# Mutating a minibinder against a minor capsid protein

Our target was a minor capsid protein from Lactobacillaceae.

Target sequence: MGGVKIKVQTNIIKIHKKLSKSAFQRGRRALANQVGADSNRFVPAGPPQKYNMRKKQLIAADSSSVTWLVPYAHRQYYAPAGWTYTTPGTGPKWVEVAKTKYMGKWVNAFKKEAGL

Starting minibinder: DKFTFKISELELLIPARKAKKIRKKIKDDEIGYRLALKLFVKPFPGIDLKEVRKVIKKVFGMPEDAEDDEDEEYTEEEKEVIDAVLEVLDQ

However plausible they seem, the structures and binding effects described here were all predicted, never measured.

## 1. L13I/D90N

We began with L13I/D90N, and predicted binding was much stronger. In binder helix 1, Ile13 kept leucine's contact with target Met103. In helix 4, Asn90 hydrogen-bonded to target Lys18, where aspartate had lacked a steady partner. The pose shifted too, bringing the binder's own Lys18 against target Leu116. We could credit neither mutation alone, and this mutant became the parent.

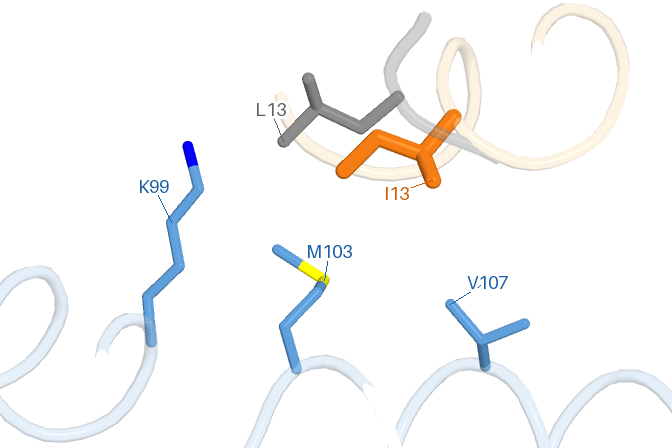
L13I beside target Lys99, Met103 and Val107, with the old side chain gray, the new one orange and target residues blue. The close-ups each come from a single predicted structure, whose polar contacts are dashed; the text goes by what most predictions agree on, which may be fewer bonds.

## 2. F5V/A19L/V81N

F5V/A19L/V81N was predicted to be severely damaging, and no reliable pose emerged. Binder Phe5 had paired its strand backbone with target Val66 and rested against Val35 and Val95, whereas binder Ala19 and Val81 had no steady contacts. Valine may have been too small to replace the ring, though the helix mutations could have disturbed the fold.

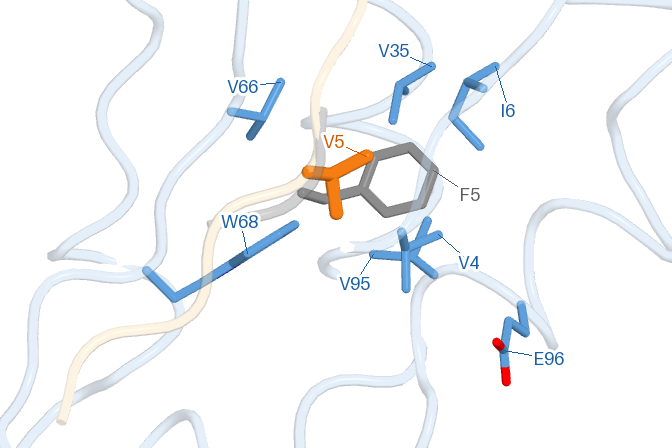
F5V among target residues including Val35, Val66, Trp68 and Val95.

## 3. K2E/K21R/F44Y

With K2E/K21R/F44Y, computed binding went down sharply, and the binder could not be placed with confidence. In the parent, Lys2 lay against target Thr67 and Leu69, Lys21 near target Lys111, and Phe44 against target Phe24. Arginine kept a potentially repulsive charge and tyrosine added a hydroxyl at a nonpolar contact, but the cause remained open.

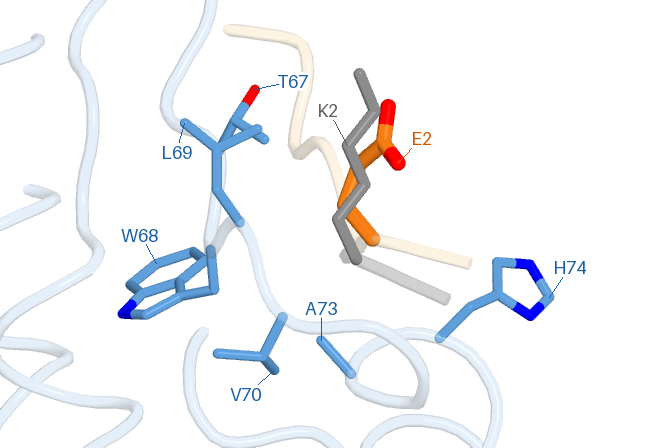
K2E near target Thr67, Leu69 and Val70.

## 4. I14L/Y74D

I14L/Y74D was far inferior by the score. Binder Ile14 had touched target Phe110, while loop residue Tyr74 had covered target Ile12 and His16, hydrogen-bonding to the latter. Neither replacement held a steady contact, and in the shifted pose binder Glu11 lost its salt bridge to target Arg28. A short, charged aspartate was plausibly a poor substitute for the ring.

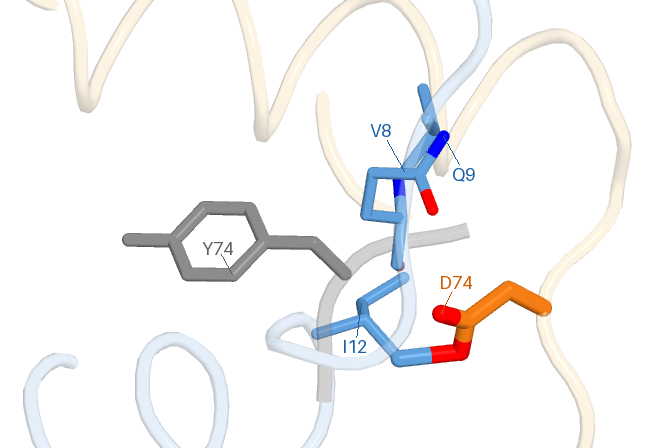
Y74D near target Val8, Gln9 and Ile12, with the parent overlaid on the new pose.

## 5. R17M/F40L/L89I

Predicted binding was much weaker for R17M/F40L/L89I. The parent's Arg17 had met target Val107, its Phe40 target Leu19, and its Leu89 target Ile15, Lys18 and Leu19. The binder moved, and these contacts, spread over three helices, vanished. Every replacement was hydrophobic, so that property alone was apparently insufficient.

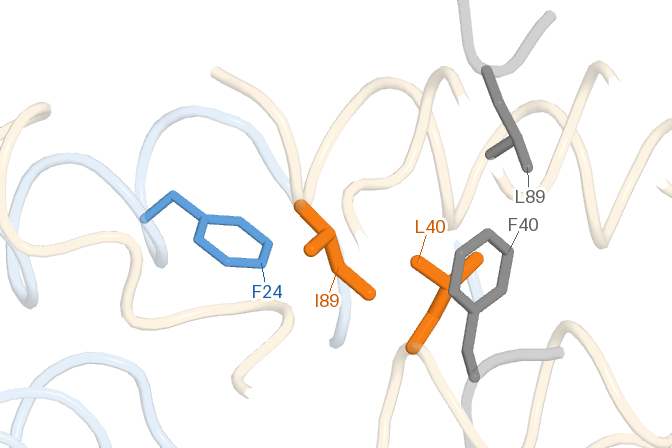
L89I and F40L with target Phe24, the parent overlaid on the new pose.

## 6. I14L/F44E/N90V

Next came I14L/F44E/N90V, and computed binding fell steeply. As the pose changed, these positions lost their respective target partners, Phe110, Phe24 and Lys18. Glutamate brought charge to an aromatic contact, and valine could not supply asparagine's side-chain hydrogen bond. I14L had now appeared in two large losses, though in neither by itself.

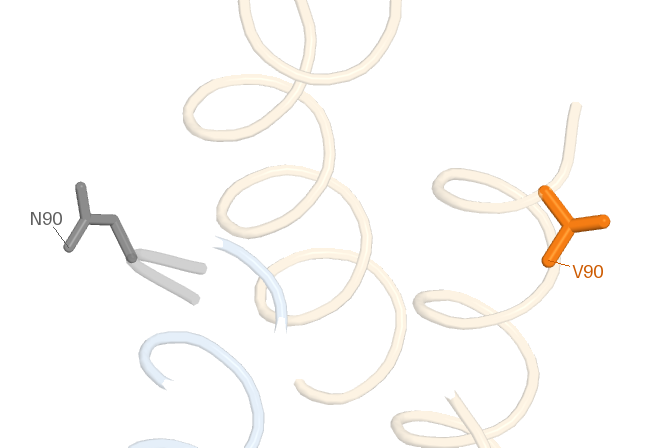
N90V, with the parent overlaid on the new pose and no target residue near enough to draw.

## 7. K2S/R17I/K18L

K2S/R17I/K18L was predicted to be advantageous and became the parent. Binder Ser2 kept target Leu69, gave up Thr67 and gained a backbone hydrogen bond to Val70. Binder Ile17 took over arginine's contact with target Val107. Binder Leu18 only grazed target Phe24, giving up lysine's hold on target Leu116 but also its positive charge near target Lys111. Reduced repulsion and a better hydrophobic match may both have helped.

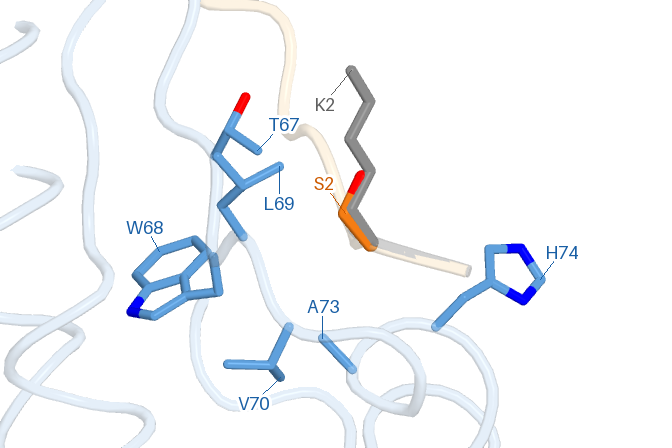
K2S beside target Thr67, Leu69 and Val70.

## 8. S2K/I82L

S2K/I82L left predicted binding about unchanged, so the parent stayed. Binder Lys2 recovered target Thr67 and lost the bond to Val70. In helix 4, Leu82 met target Asn11, Ile12 and Ile15 just as isoleucine had, suggesting room for either shape.

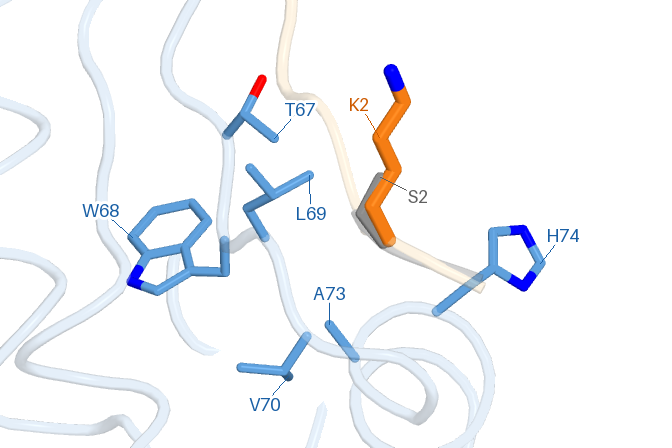
S2K near target Thr67, Trp68 and Leu69.

## 9. S2K/L18I/I47V

S2K/L18I/I47V was predicted to be tolerated, with no clear gain, and was not kept. This time binder Lys2 reached target Thr67 while retaining the Val70 backbone bond, which therefore did not require serine. Binder Ile18 brushed target Leu116 instead of Phe24, and loop residue Val47, like isoleucine, just skimmed target Arg28.

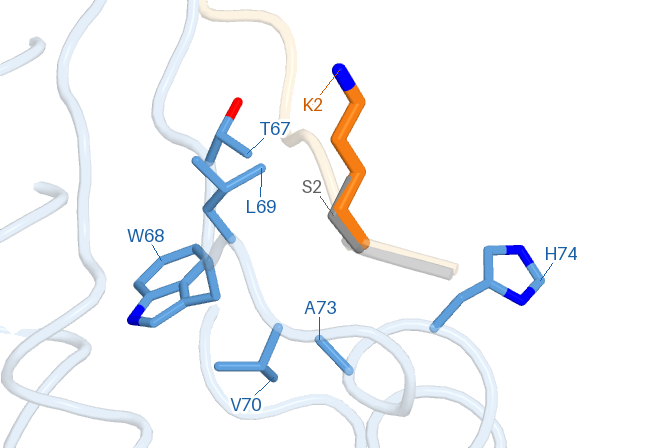
S2K with target Thr67, Leu69 and Val70.

## 10. S2K/I47V

By the score, S2K/I47V was about level with the parent, which remained. Binder Lys2 again added target Thr67, while Val47 lost the faint contact with target Arg28. Serine at binder position 2 seemed dispensable, pointing toward helix 1 as the likelier source of the seventh mutant's gain.

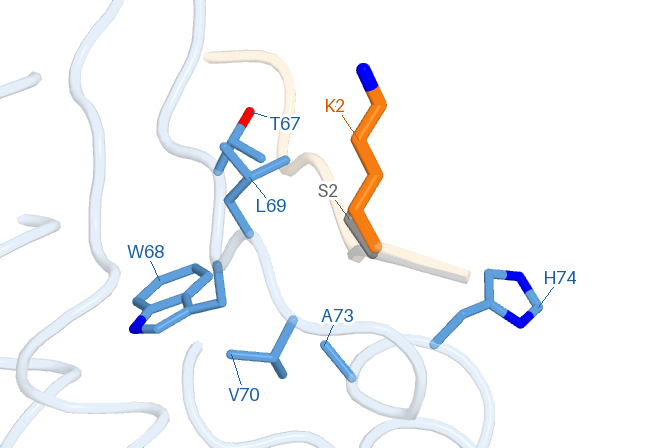
S2K alongside target Thr67 through Val70.

## 11. E11D/I13F/N90D

For E11D/I13F/N90D, predicted binding was weaker. The shorter binder Asp11 kept the salt bridge to target Arg28 but lost glutamate's packing against it. Binder Phe13 still met target Met103, and Asp90 exchanged a hydrogen bond with target Lys18 for a salt bridge. Notice that an extra charge pair did not ensure improvement; poorer packing may have outweighed it.

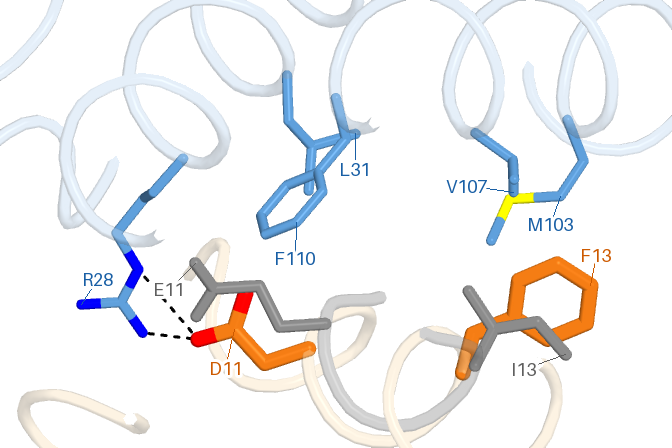
E11D and I13F near target Arg28, Leu31 and Met103.

## 12. F44M/I47V

Computed binding hardly moved with F44M/I47V, and the parent was retained. Binder Met44 replaced phenylalanine against target Phe24, while Val47 again lost the marginal touch on target Arg28. A flexible nonpolar side chain could apparently stand in for this loop's aromatic ring.

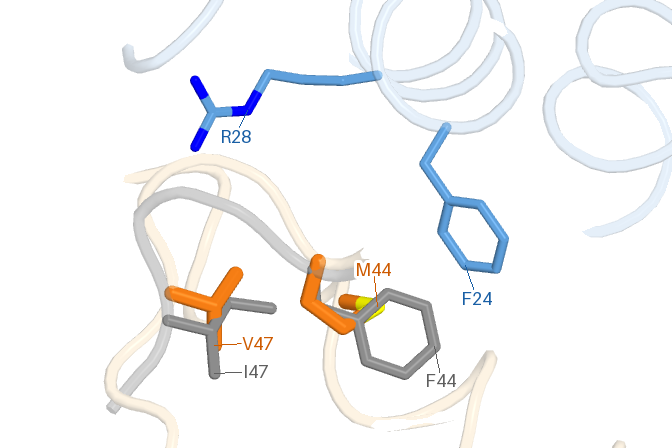
F44M and I47V beside target Phe24 and Arg28.

## 13. S2K/P45S/D83K

S2K/P45S/D83K was superior by the score and became the parent. Binder Ser45 preserved proline's backbone hydrogen bond to target Arg28 and added a hydrogen bond to Gln25. Binder Lys83 scarcely reached target Asn11, to which aspartate had hydrogen-bonded, and Lys2 traded the target Val70 bond for contact with Thr67. Since earlier S2K mutants were neutral, serine's new bond was an appealing explanation, but we could not separate it from D83K.

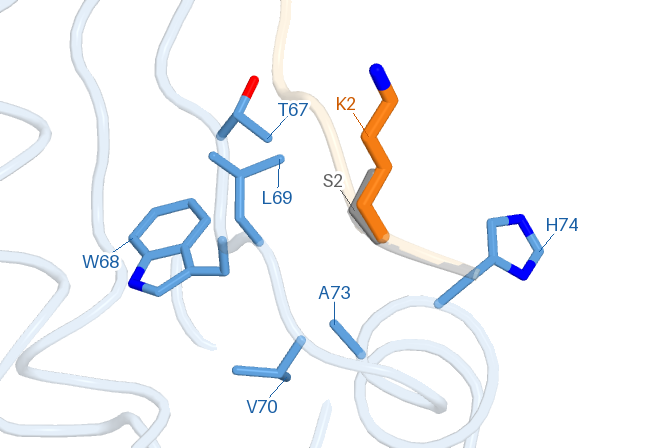
S2K next to target Thr67, Leu69 and Val70.

## 14. L39I/G46Y

L39I/G46Y sent computed binding far down. In binder helix 2, Ile39 kept target Ile15 but lost Leu19. Binder Tyr46 lay against target Phe24, where glycine had only grazed Arg28, and neighboring binder Ser45 lost its backbone bond to that arginine. The loop may have needed glycine's flexibility more than another ring.

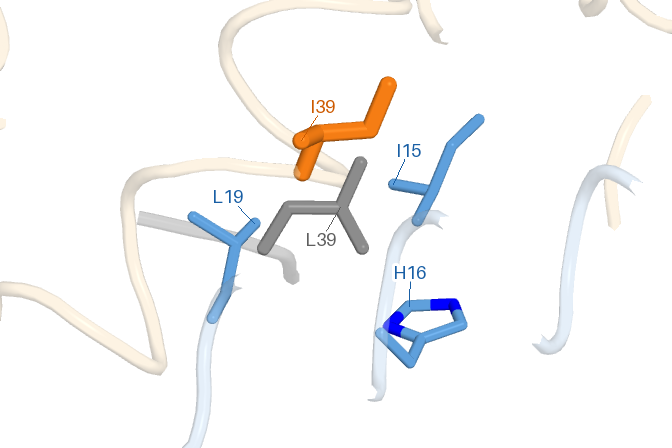
L39I with target Ile15, His16 and Leu19.

## 15. P43L/L89Y

The P43L/L89Y pair was predicted to be highly damaging. Binder Pro43 had spanned target Leu19 and Phe24; leucine met Ile15 and Leu19 instead. Binder Tyr89 kept target Ile15 but exchanged Lys18 and Leu19 for Leu116. Binder Leu39 and Phe40 also left target Leu19, suggesting that a looser loop or a bulkier helix residue had rearranged this hydrophobic cluster.

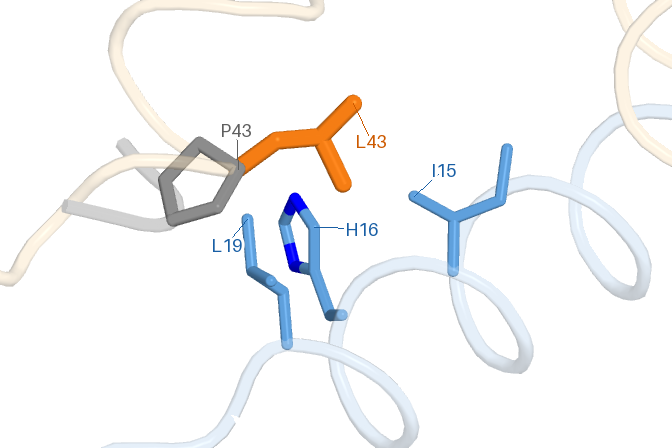
P43L near target Ile15, His16 and Leu19, with the parent overlaid on the new pose.

## 16. D1L/Y74F/L86F

Predicted binding for D1L/Y74F/L86F was far weaker. Binder Leu1 added packing with target His74 and a backbone bond to Pro71. Binder Phe74, lacking tyrosine's hydroxyl, kept its packing but lost the hydrogen bond to target His16. In helix 4, Phe86 and Ile82 lost target Asn11, and Leu89 lost target Ile15. The missing hydroxyl or crowding by the larger Phe86 could have been responsible.

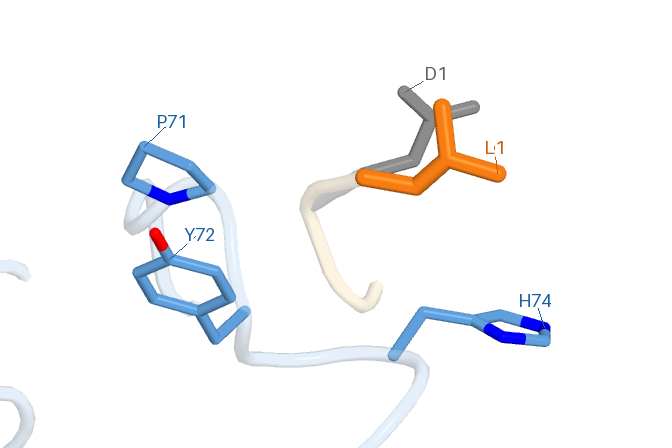
D1L beside target Pro71, Tyr72 and His74.

## 17. K79N/V85E

K79N/V85E proved greatly inferior by the score. In binder helix 4, Asn79 met target Val4 where lysine had met Val8, and Glu85 lost valine's contact with target Ile15. Binder Leu39 and Pro43 also lost hydrophobic contacts. Placing a charge against the target's isoleucine was probably costly, although V85E was not tested alone.

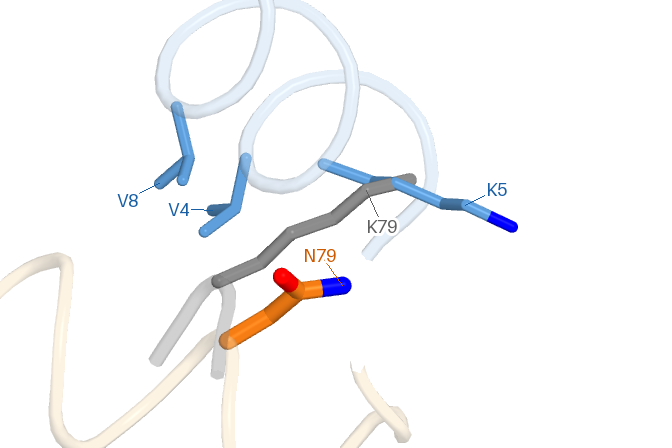
K79N near target Val4, Lys5 and Val8, with the parent overlaid on the new pose.

## What the predictions favored

The best design was the thirteenth mutant, carrying L13I/R17I/K18L/P45S/D83K/D90N, with binder position 2 back at lysine. Its interface was modelled with confidence, and its predicted binding was much stronger than at the start.

Final sequence: DKFTFKISELELIIPAILAKKIRKKIKDDEIGYRLALKLFVKPFSGIDLKEVRKVIKKVFGMPEDAEDDEDEEYTEEEKEVIKAVLEVLNQ

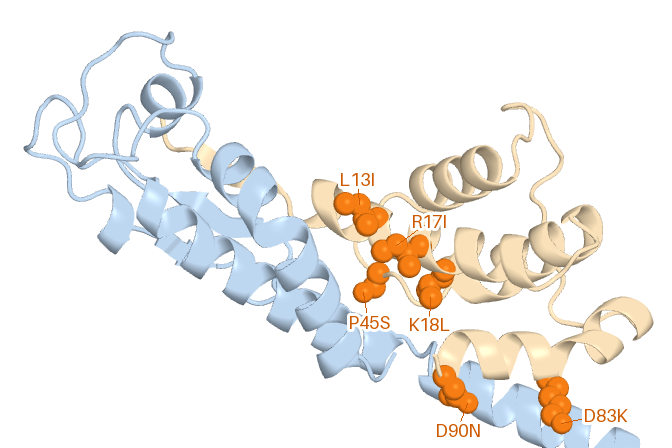
The final complex, with the target pale blue, the binder pale orange and side chains that differ from the start as orange spheres.

So what did this target want? The predictions favored a binder strand paired with target Val66 and Trp68, carrying aromatic Phe3 and Phe5. Binder helix 1 followed with aliphatic side chains at 7, 10, 13, 14 and 17, facing a target surface that included Leu31, Met103, Val107 and Phe110. They also favored glutamate at binder position 11, opposite target Arg28, and an uncharged residue at binder position 18.

Around target Ile15, Leu19 and Phe24, they favored closely fitted nonpolar binder residues: Leu39, Phe40, Pro43, Val85, Leu86 and Leu89, with phenylalanine or methionine at 44 and isoleucine or leucine at 82. Binder Ser45, Tyr74 and Asn90 supplied hydrogen bonds to target Gln25, His16 and Lys18, respectively.

Because mutations always came in groups, the warnings remained inferences. On the binder, the predictions argued against shrinking Phe5, putting acidic residues at 44, 74 or 85, replacing Pro43 or Gly46 with bulkier residues, and forcing aromatic rings into 86 or 89.